Student: How does a small protein grip a site made of a helix bearing small side chains, a strand with exposed backbone groups, and a glycine-rich tail? The target is RNA 2',3'-cyclic phosphodiesterase from Arhodomonas, and the binder has 63 residues.

Target: MSGEVPHQRLFFALWPSAGVRRRLEAVAWRVQRGRRVPAINLHLTLVFLGRCDAAARVRAVTAANVLAASVPAAFRLHLDRAGVWRRQGIAYLAPGAPPEALGDLAEGLASTLAAHGLPRERRRFRPHVTLARRAGTPPPEPDPVDWPVTGFRLLSSEQGPDGVRYRCLGHWPLAGRGVGGEPPL

Starting binder: DEEELKDKLKKQIKEFLKAFPYIEFLRLEGIKKDSDNSYYAFVRLYNKKTKKYIIQAFFFFID

The predicted pose of the binder on its target:
Amino acid sequence: MSGEVPHQRLFFALWPSAGVRRRLEAVAWRVQRGRRVPAINLHLTLVFLGRCDAAARVRAVTAANVLAASVPAAFRLHLDRAGVWRRQGIAYLAPGAPPEALGDLAEGLASTLAAHGLPRERRRFRPHVTLARRAGTPPPEPDPVDWPVTGFRLLSSEQGPDGVRYRCLGHWPLAGRGVGGEPPL
Amino acid sequence: DEEELKDKLKKQIKEFLKAFPYIEFLRLEGIKKDSDNSYYAFVRLYNKKTKKYIIQAFFFFID
């Protein structure tokens, strides 16, 4: 038994600023049934890695650094489409017209991770923010959420007594158009 | 020491850049500690495709 090297459930995600988080939370409050995702947990997953040991975590960070070397561009999301996946009980908000840069980022991460020996999910990328679980209906008439995306993160998920907790293990900026100076952290 | 760390990080970052020959490494601008066991390295790059100078961050664990 290898008690010295814990396994973690890892994923890459877009993590909202406080302002974007508040607007997402407001949409989530319109979901009439189910268990709302706590505001601090709202996010958009790019790539799910599943259970990873310490070596896989190092490879995930290396893959993200390789992707960062391509200088991927910042972009804006417009989250304006509400839905529910009834079999999974997930109510969500998603972009009706996802920007090309979002797909490029998710595919770039998945491809680079595969080149570093990390398992690749099926190729279907369905960008969304989960608002509630055990839900049967989407939020009605959502106010659209504009989300200026300036970075992505590697996170672990852990089960705690009060539900799932996410911990940031690293984050990488995306390049703004024509900016100089230090990227936002 | 600090100079040895900077040289190691520059070498690693240049290795990442081999896949993207249109991105030119100009210089390491600095290192910022993130936690007890992690660092950011900030580098100035030139993107030959967009003709823009960029500060990019790279993230490293210390094992």
């Amino acid at each position: 038994m290898s008690g010295e090297v814990p396994h973690q459930r890892l994923f890459f995600a877009l993590w909202p600023s406080a302002g974007v988080r508040r607007r997402l939370e407001a949409v989530a409050w319109r979901v009439q049934r189910g268990r709302r995702v706590p505001a601090i947990n709202l996010h958009l997953t790019l790539v799910f890695l599943g259970r990873c040991d310490a070596a896989a975590r190092v490879r995930a960070v290396t893959a993200a650094n390789v992707l960062a070397a391509s200088v991927p561009a910042a972009f804006r999301l417009h989250l304006d489409r509400a839905g529910v996946w009834r079999r999974q009980g997930i109510a969500y908000l998603a972009p009706g017209a996802p920007p090309e840069a979002l797909g490029d980022l998710a595919e770039g991460l998945a491809s680079t991770l595969a080149a570093h020996g990390l398992p690749r999910e099926r190729r279907r990328f369905r960008p969304h923010v989960t608002l509630a679980r055990r839900a049967g209906t989407p939020p009605p008439e959502p106010d659209p959420v504009d989300w200026p995306v300036t970075g992505f993160r590697l996170l672990s998920s852990e089960q705690g007594p009060d539900g799932v907790r996410y911990r940031c293990l690293g984050h990488w900026p995306l390049a703004g158009r024509g900016v100089g100076g230090e990227p936002p952290l | 020491d600090e100079e040895e760390l900077k040289d190691k990080l520059k070498k690693q970052i240049k290795e990442f850049l081999k896949a993207f020959p249109y991105i030119e490494f100009l210089r390491l601008e600095g290192i910022k500690k993130d936690s007890d066991n992690s660092y950011y390295a900030f580098v100035r790059l030139y993107n030959k495709k967009t003709k823009k100078y960029i500060i990019q961050a790279f993230f490293f664990f210390i094992d």

Tutor: It has to cover shallow nonpolar patches while giving buried polar groups hydrogen-bond partners. All structures and outcomes here are computed predictions, not measurements. We compare each mutant with the parent sequence, the best design up to that point.

Student: The binder's Ile23 touches target Val71, and its Gln56 hydrogen-bonds to the backbone of target Ala68. Could methionine in place of Ile23, with arginine in place of Gln56, boost binding?

Tutor: No, predicted binding falls sharply, with no reliable pose. Arginine may be too long to keep that hydrogen bond, but there are no contacts to confirm it.

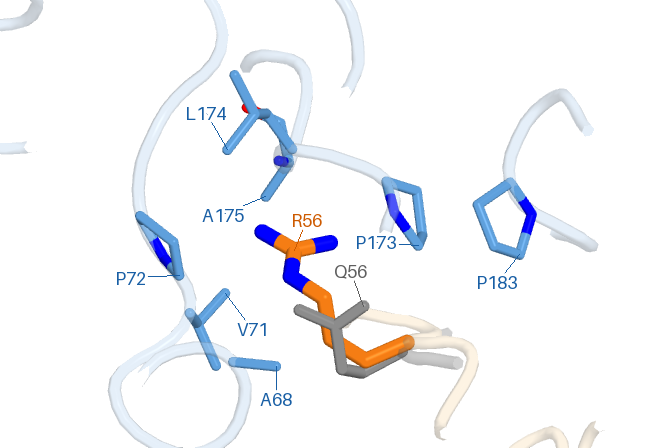
Arginine in place of Gln56, overlaid on the parent's pose near target Ala68 and Pro173, with the old side chain gray, the new orange and target residues blue. Dashes in these pictures mark polar contacts in a single prediction; the description keeps to bonds found in a majority of the models.

Student: Binder Phe16 lies against target Asn65 and Val66, while Leu45 grazes target Val71. Is binding preserved with asparagine in place of Phe16 and methionine in place of Leu45?

Tutor: No, it is predicted to be greatly reduced. Asn16 reaches only target Val66, and Met45 stays peripheral. A small amide probably covers the target helix poorly.

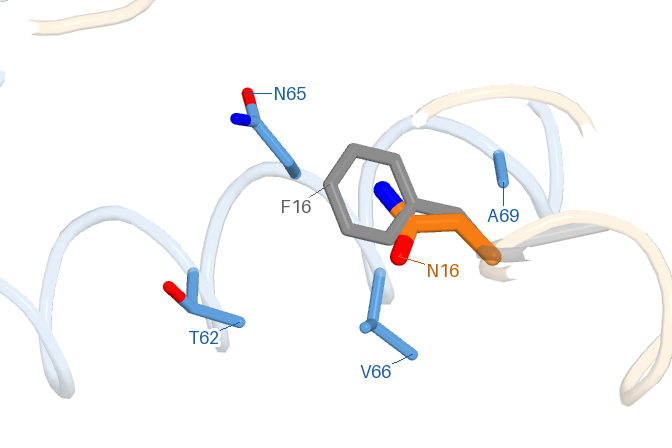
Asparagine in place of Phe16, beside target Asn65 and Val66.

Student: Binder Phe59 packs against target Val61, Leu169, Gly170 and Trp172, and its backbone bonds to target Asn65. Ile55 has no steady contact. What would you anticipate from glutamine in place of Phe59 and leucine in place of Ile55?

Tutor: A steep predicted decline. Leu55 makes no lasting contact. Gln59 gains a hydrogen bond to target His171's backbone but loses target Val61 and Leu169, probably a poor trade in a nonpolar pocket.

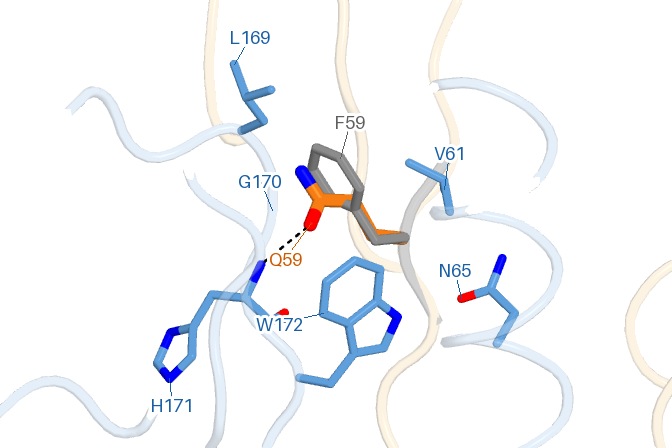
Glutamine in place of Phe59, among target Val61, Leu169, His171 and Trp172.

Student: At those same positions, does methionine in place of Phe59, with tyrosine in place of Ile55, weaken or strengthen the grip?

Tutor: Neither, the modelled grip is essentially unchanged, so the parent stays. Met59 keeps phenylalanine's contacts, and Tyr55 reaches target Gly180 and Pro183. A flexible nonpolar chain seems able to fill the pocket, though tyrosine could be masking a cost.

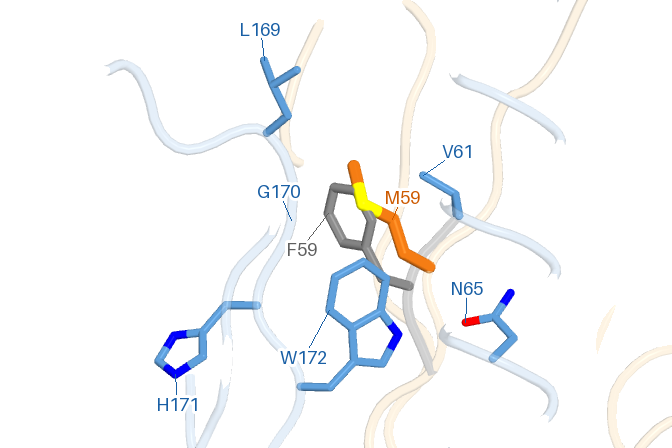
Methionine in place of Phe59, among target Val61, Leu169 and Trp172.

Student: Binder Tyr40 rests on target His171 and hydrogen-bonds to its backbone. If I introduce phenylalanine in place of Tyr40, and isoleucine in place of the pocket residue Phe59, does binding go down?

Tutor: Yes, predicted binding drops heavily, and no trustworthy pose emerges. Phenylalanine lacks the bonding hydroxyl, and branched isoleucine may fit the pocket badly. Either could be responsible.

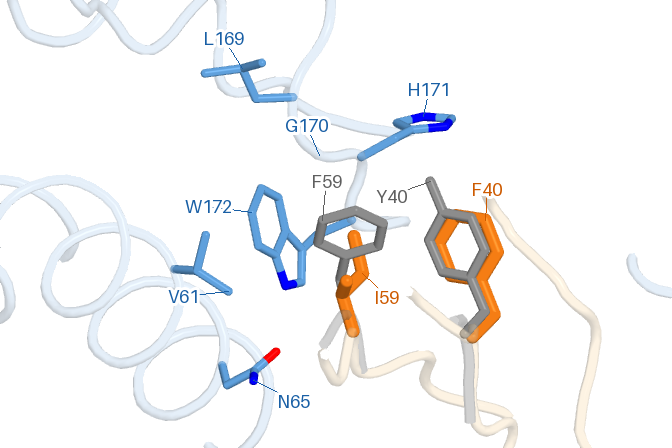
Isoleucine in place of Phe59 and phenylalanine in place of Tyr40, near target His171 and Trp172.

Student: Next to Phe16, binder Phe20 covers target Val66, Ala69 and Ser70. With threonine in place of Phe16 and asparagine in place of Phe20, is the binder a weaker or stronger partner?

Tutor: Much weaker, the prediction suggests. Thr16 still touches target Asn65 and Val66, and Asn20 bonds to Val66's backbone. Removing both rings probably sacrifices too much nonpolar surface.

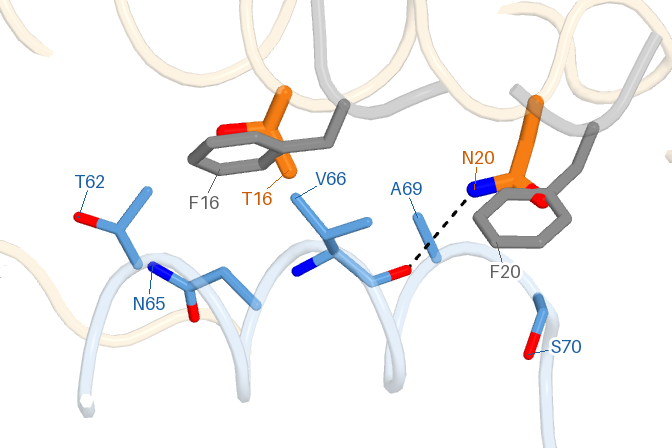
Asparagine in place of Phe20 and threonine in place of Phe16, near target Asn65, Val66 and Ser70.

Student: Binder Ala57 touches target Pro173. Could proline in place of Ala57, with isoleucine in place of Phe20 on that helix patch, improve binding?

Tutor: No, predicted binding is far weaker. Pro57 keeps its contact, while Ile20 retains target Ala69 and Ser70 but loses Val66. Proline lacks a backbone NH and may distort the binder strand carrying much of the interface.

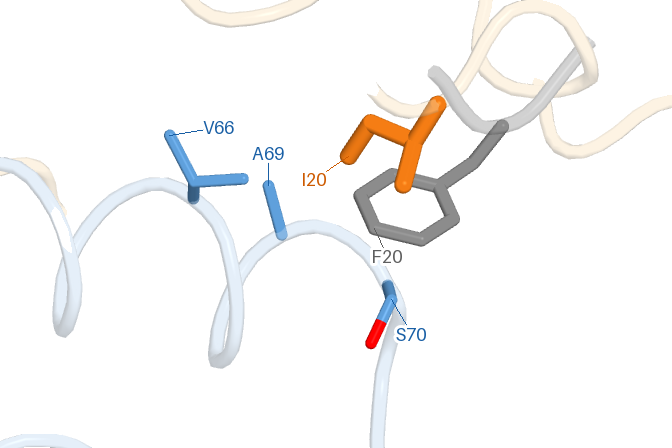
Isoleucine in place of Phe20, near target Val66, Ala69 and Ser70.

Student: Binder Leu17 touches target Ala69, beside Phe16 on target Asn65 and Val66. Is binding preserved with leucine in place of Phe16 and arginine in place of Leu17?

Tutor: No, the prediction is far poorer, without a dependable pose. Losing the ring or bringing charge to a nonpolar patch could each explain it.

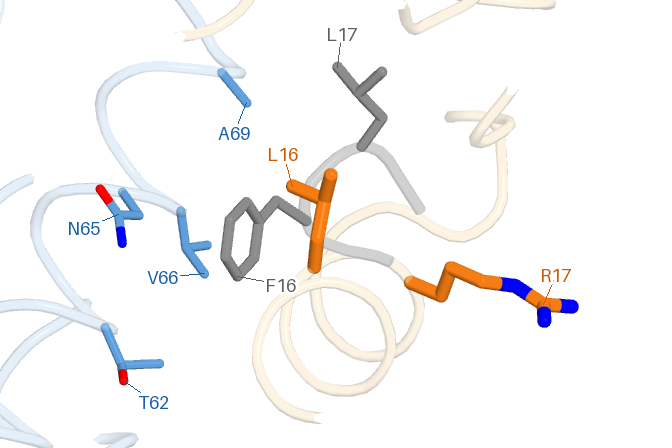
Leucine in place of Phe16 and arginine in place of Leu17, near target Val66 and Ala69.

Student: Return to binder Phe20 on the target helix and Ala57 on target Pro173. What would you expect from valine in place of Phe20 and glutamine in place of Ala57?

Tutor: A predicted improvement, and this becomes the parent sequence. Val20 touches target Val66 and Ser70. Gln57 keeps target Pro173 and hydrogen-bonds to target His171, at both backbone and side chain. Its amide plausibly satisfies the exposed strand edge, though valine may contribute too.

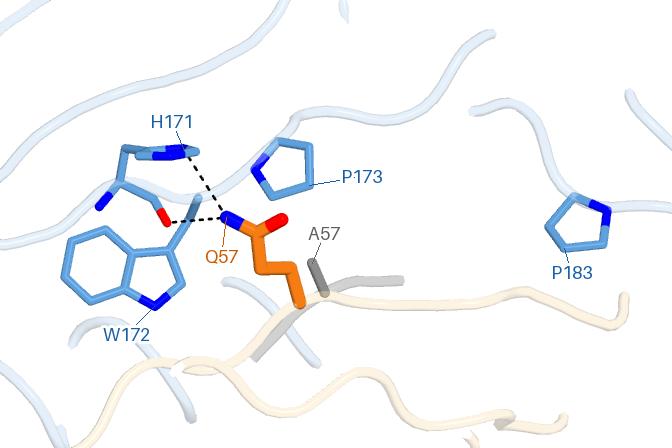
Glutamine in place of Ala57, beside target His171 and Pro173.

Student: Binder Lys52 now has no steady contact. Does leucine in place of Lys52, with tyrosine in place of the His171-bonding Gln57, loosen or tighten the grip?

Tutor: It loosens the modelled grip greatly. Leu52 finds no partner, and Tyr57 touches target Pro173 and Pro183 without bonding to His171. The pose shifts, and binder Tyr40 and Gln56 lose their bonds to the target backbone, perhaps displaced by the bulky ring.

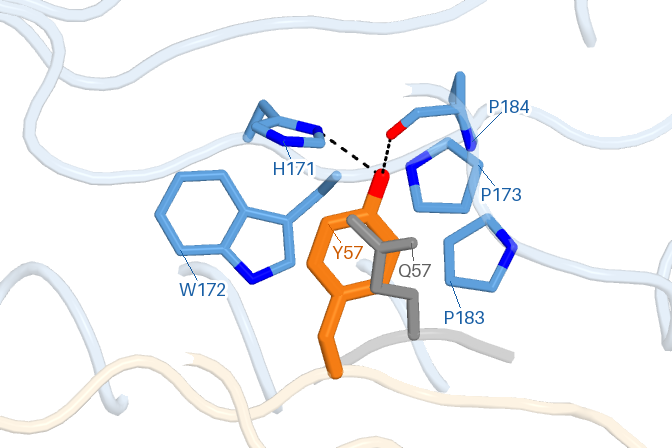
Tyrosine in place of Gln57, near target His171, Pro173 and Pro183.

Student: Binder Ile23 now touches target Ala69. If I put leucine in place of Ile23, and lysine in place of that same Gln57, does binding go down?

Tutor: Yes, steeply in the prediction, which yields no convincing pose. Lysine cannot both donate and accept hydrogen bonds as an amide does, although leucine may share the blame.

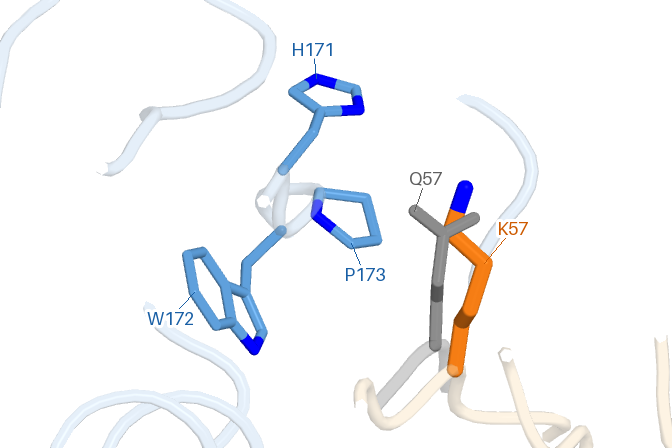
Lysine in place of Gln57, near target His171 and Pro173.

Student: Binder Phe60 brushes target Val61 and Asn65, while Phe61 packs against target Arg57 and Val61. Do tyrosine in place of Phe60 and valine in place of Phe61 make a weaker or stronger partner?

Tutor: Far weaker, as modelled. Tyr60 remains marginal, and the new valine hardly reaches either target residue. It is probably too short to replace the ring.

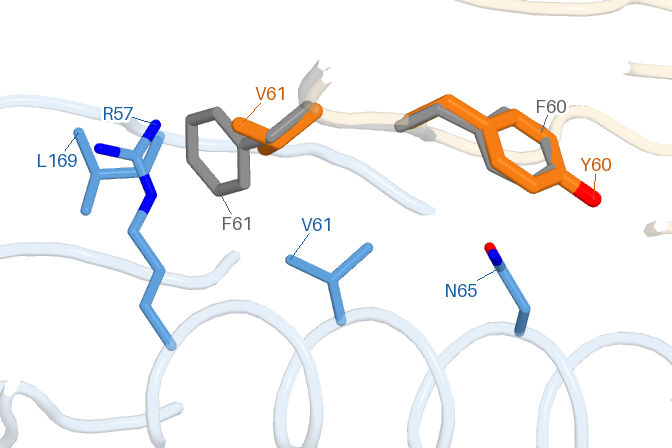
Valine in place of Phe61 and tyrosine in place of Phe60, near target Arg57, Val61 and Asn65.

Student: Binder Phe58 covers target Asn65, Ala68 and Ala69, and Phe59 fills its pocket. Could tyrosine in place of each boost binding?

Tutor: No, computed binding falls a long way. Both rings keep their contacts, and Tyr59 even bonds to target Leu169's backbone, so the contacts offer little explanation. Burying hydroxyls may cost more than it returns.

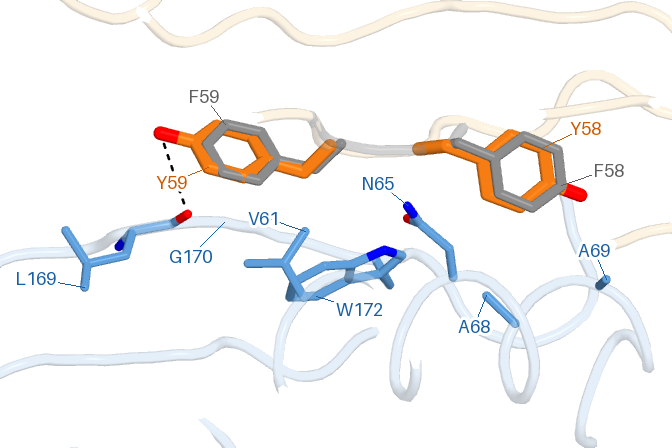
Tyrosines in place of Phe58 and Phe59, near target Asn65, Ala68, Leu169 and Trp172.

Student: Take binder Gln57 at target His171, and Phe59 in the pocket. Is binding preserved with threonine in place of Gln57 and asparagine in place of Phe59?

Tutor: No, it is predicted to be reduced. Thr57 keeps only target Pro173, and binder Tyr40 also loses its bonds to His171. Asn59 bonds to that residue's backbone but gives up target Val61 and Leu169, again suggesting that a polar bond cannot replace packing here.

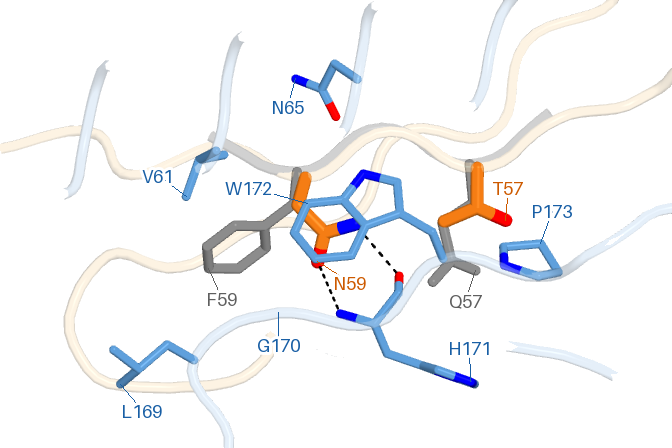
Asparagine in place of Phe59 and threonine in place of Gln57, near target Leu169, His171 and Pro173.

Student: Binder Gln56 bonds to target Ala68's backbone and touches target Pro173, while Lys52 is free. What would you anticipate from leucine in place of Gln56 and aspartate in place of Lys52?

Tutor: A predicted decline. Asp52 makes no steady contact, and Leu56 touches Ala68 without the hydrogen bond. The pose moves and binder Phe58 leaves target Ala68 and Ala69, so that bond may help align the strand.

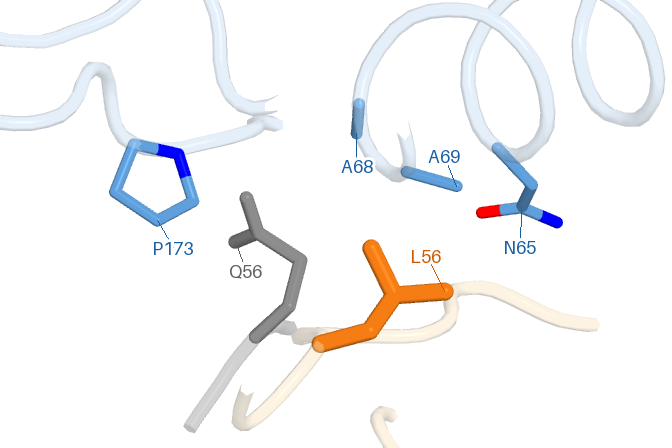
Leucine in place of Gln56, near target Ala68 and Pro173.

Student: Binder Ile54 packs against target Val71, which Asn47 only skims. Does glutamine in place of Ile54, with serine in place of Asn47, weaken or strengthen the grip?

Tutor: Neither, predicted binding is about level, and the parent stays. Ser47 loses the faint contact, while Gln54 still touches Val71, presumably through its methylene groups.

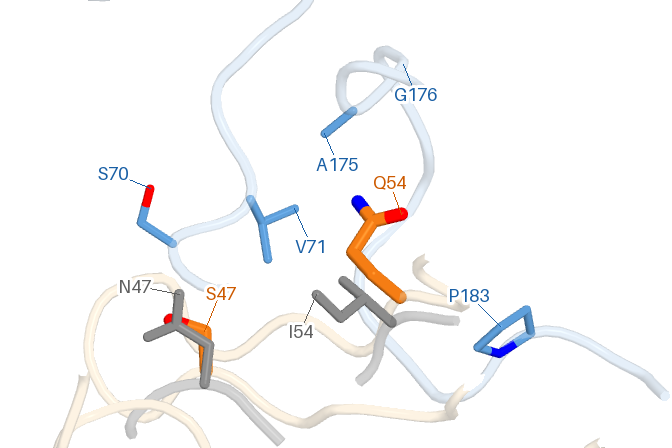
Glutamine in place of Ile54 and serine in place of Asn47, near target Val71.

Student: Binder Asp34 just grazes target Leu169, and Phe42 has no steady contact. If I introduce lysine in place of Asp34 and tyrosine in place of Phe42, does binding go down?

Tutor: No, predicted binding goes up, and both changes are kept. Lys34 hydrogen-bonds to target Cys168's backbone, plausibly because it is long and can donate to a carbonyl. Tyr42 stays off the target, though an indirect effect is possible. Binder Tyr40 gains target Gly170 and Phe61 gains target Leu169, while the bonds to His171's side chain disappear.

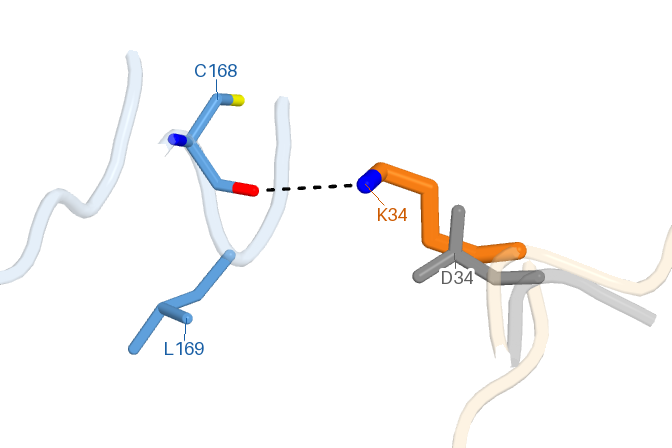
Lysine in place of Asp34, beside target Cys168 and Leu169.

Student: Which design is best overall?

Tutor: That mutant, carrying Val20, Lys34, Tyr42 and Gln57. It has a confident modelled interface and is predicted to bind far better than the start.

Final binder: DEEELKDKLKKQIKEFLKAVPYIEFLRLEGIKKKSDNSYYAYVRLYNKKTKKYIIQQFFFFID

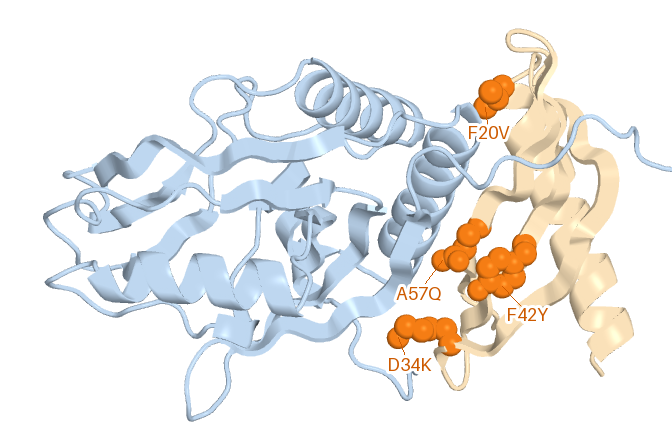
The final complex, target pale blue and binder pale orange, with side chains that differ from the start as orange spheres.

Student: So what does this target want from a binder?

Tutor: The predictions favor a nonpolar center bordered by hydrogen bonds to the target's backbone. Binder Phe16, Phe58 and Phe61 cover the target helix, and position 59 suits phenylalanine, or possibly methionine, in the pocket by target Leu169 and Trp172.

Around them, the favored donors are binder Gln56 for target Ala68, Tyr40 and Gln57 for target His171, and Lys34 for target Cys168. Binder Tyr53 and Ile55 pair backbones with the target's tail at Val179 and Arg177. Position 20 can be as small as valine, and position 54 appears to tolerate a polar side chain.

The predictions argue against shrinking the rings at 16 and 61, putting polar groups at 58 or 59, and giving up the amides at 56 and 57. Since the changes come in pairs, each single-residue preference remains an inference.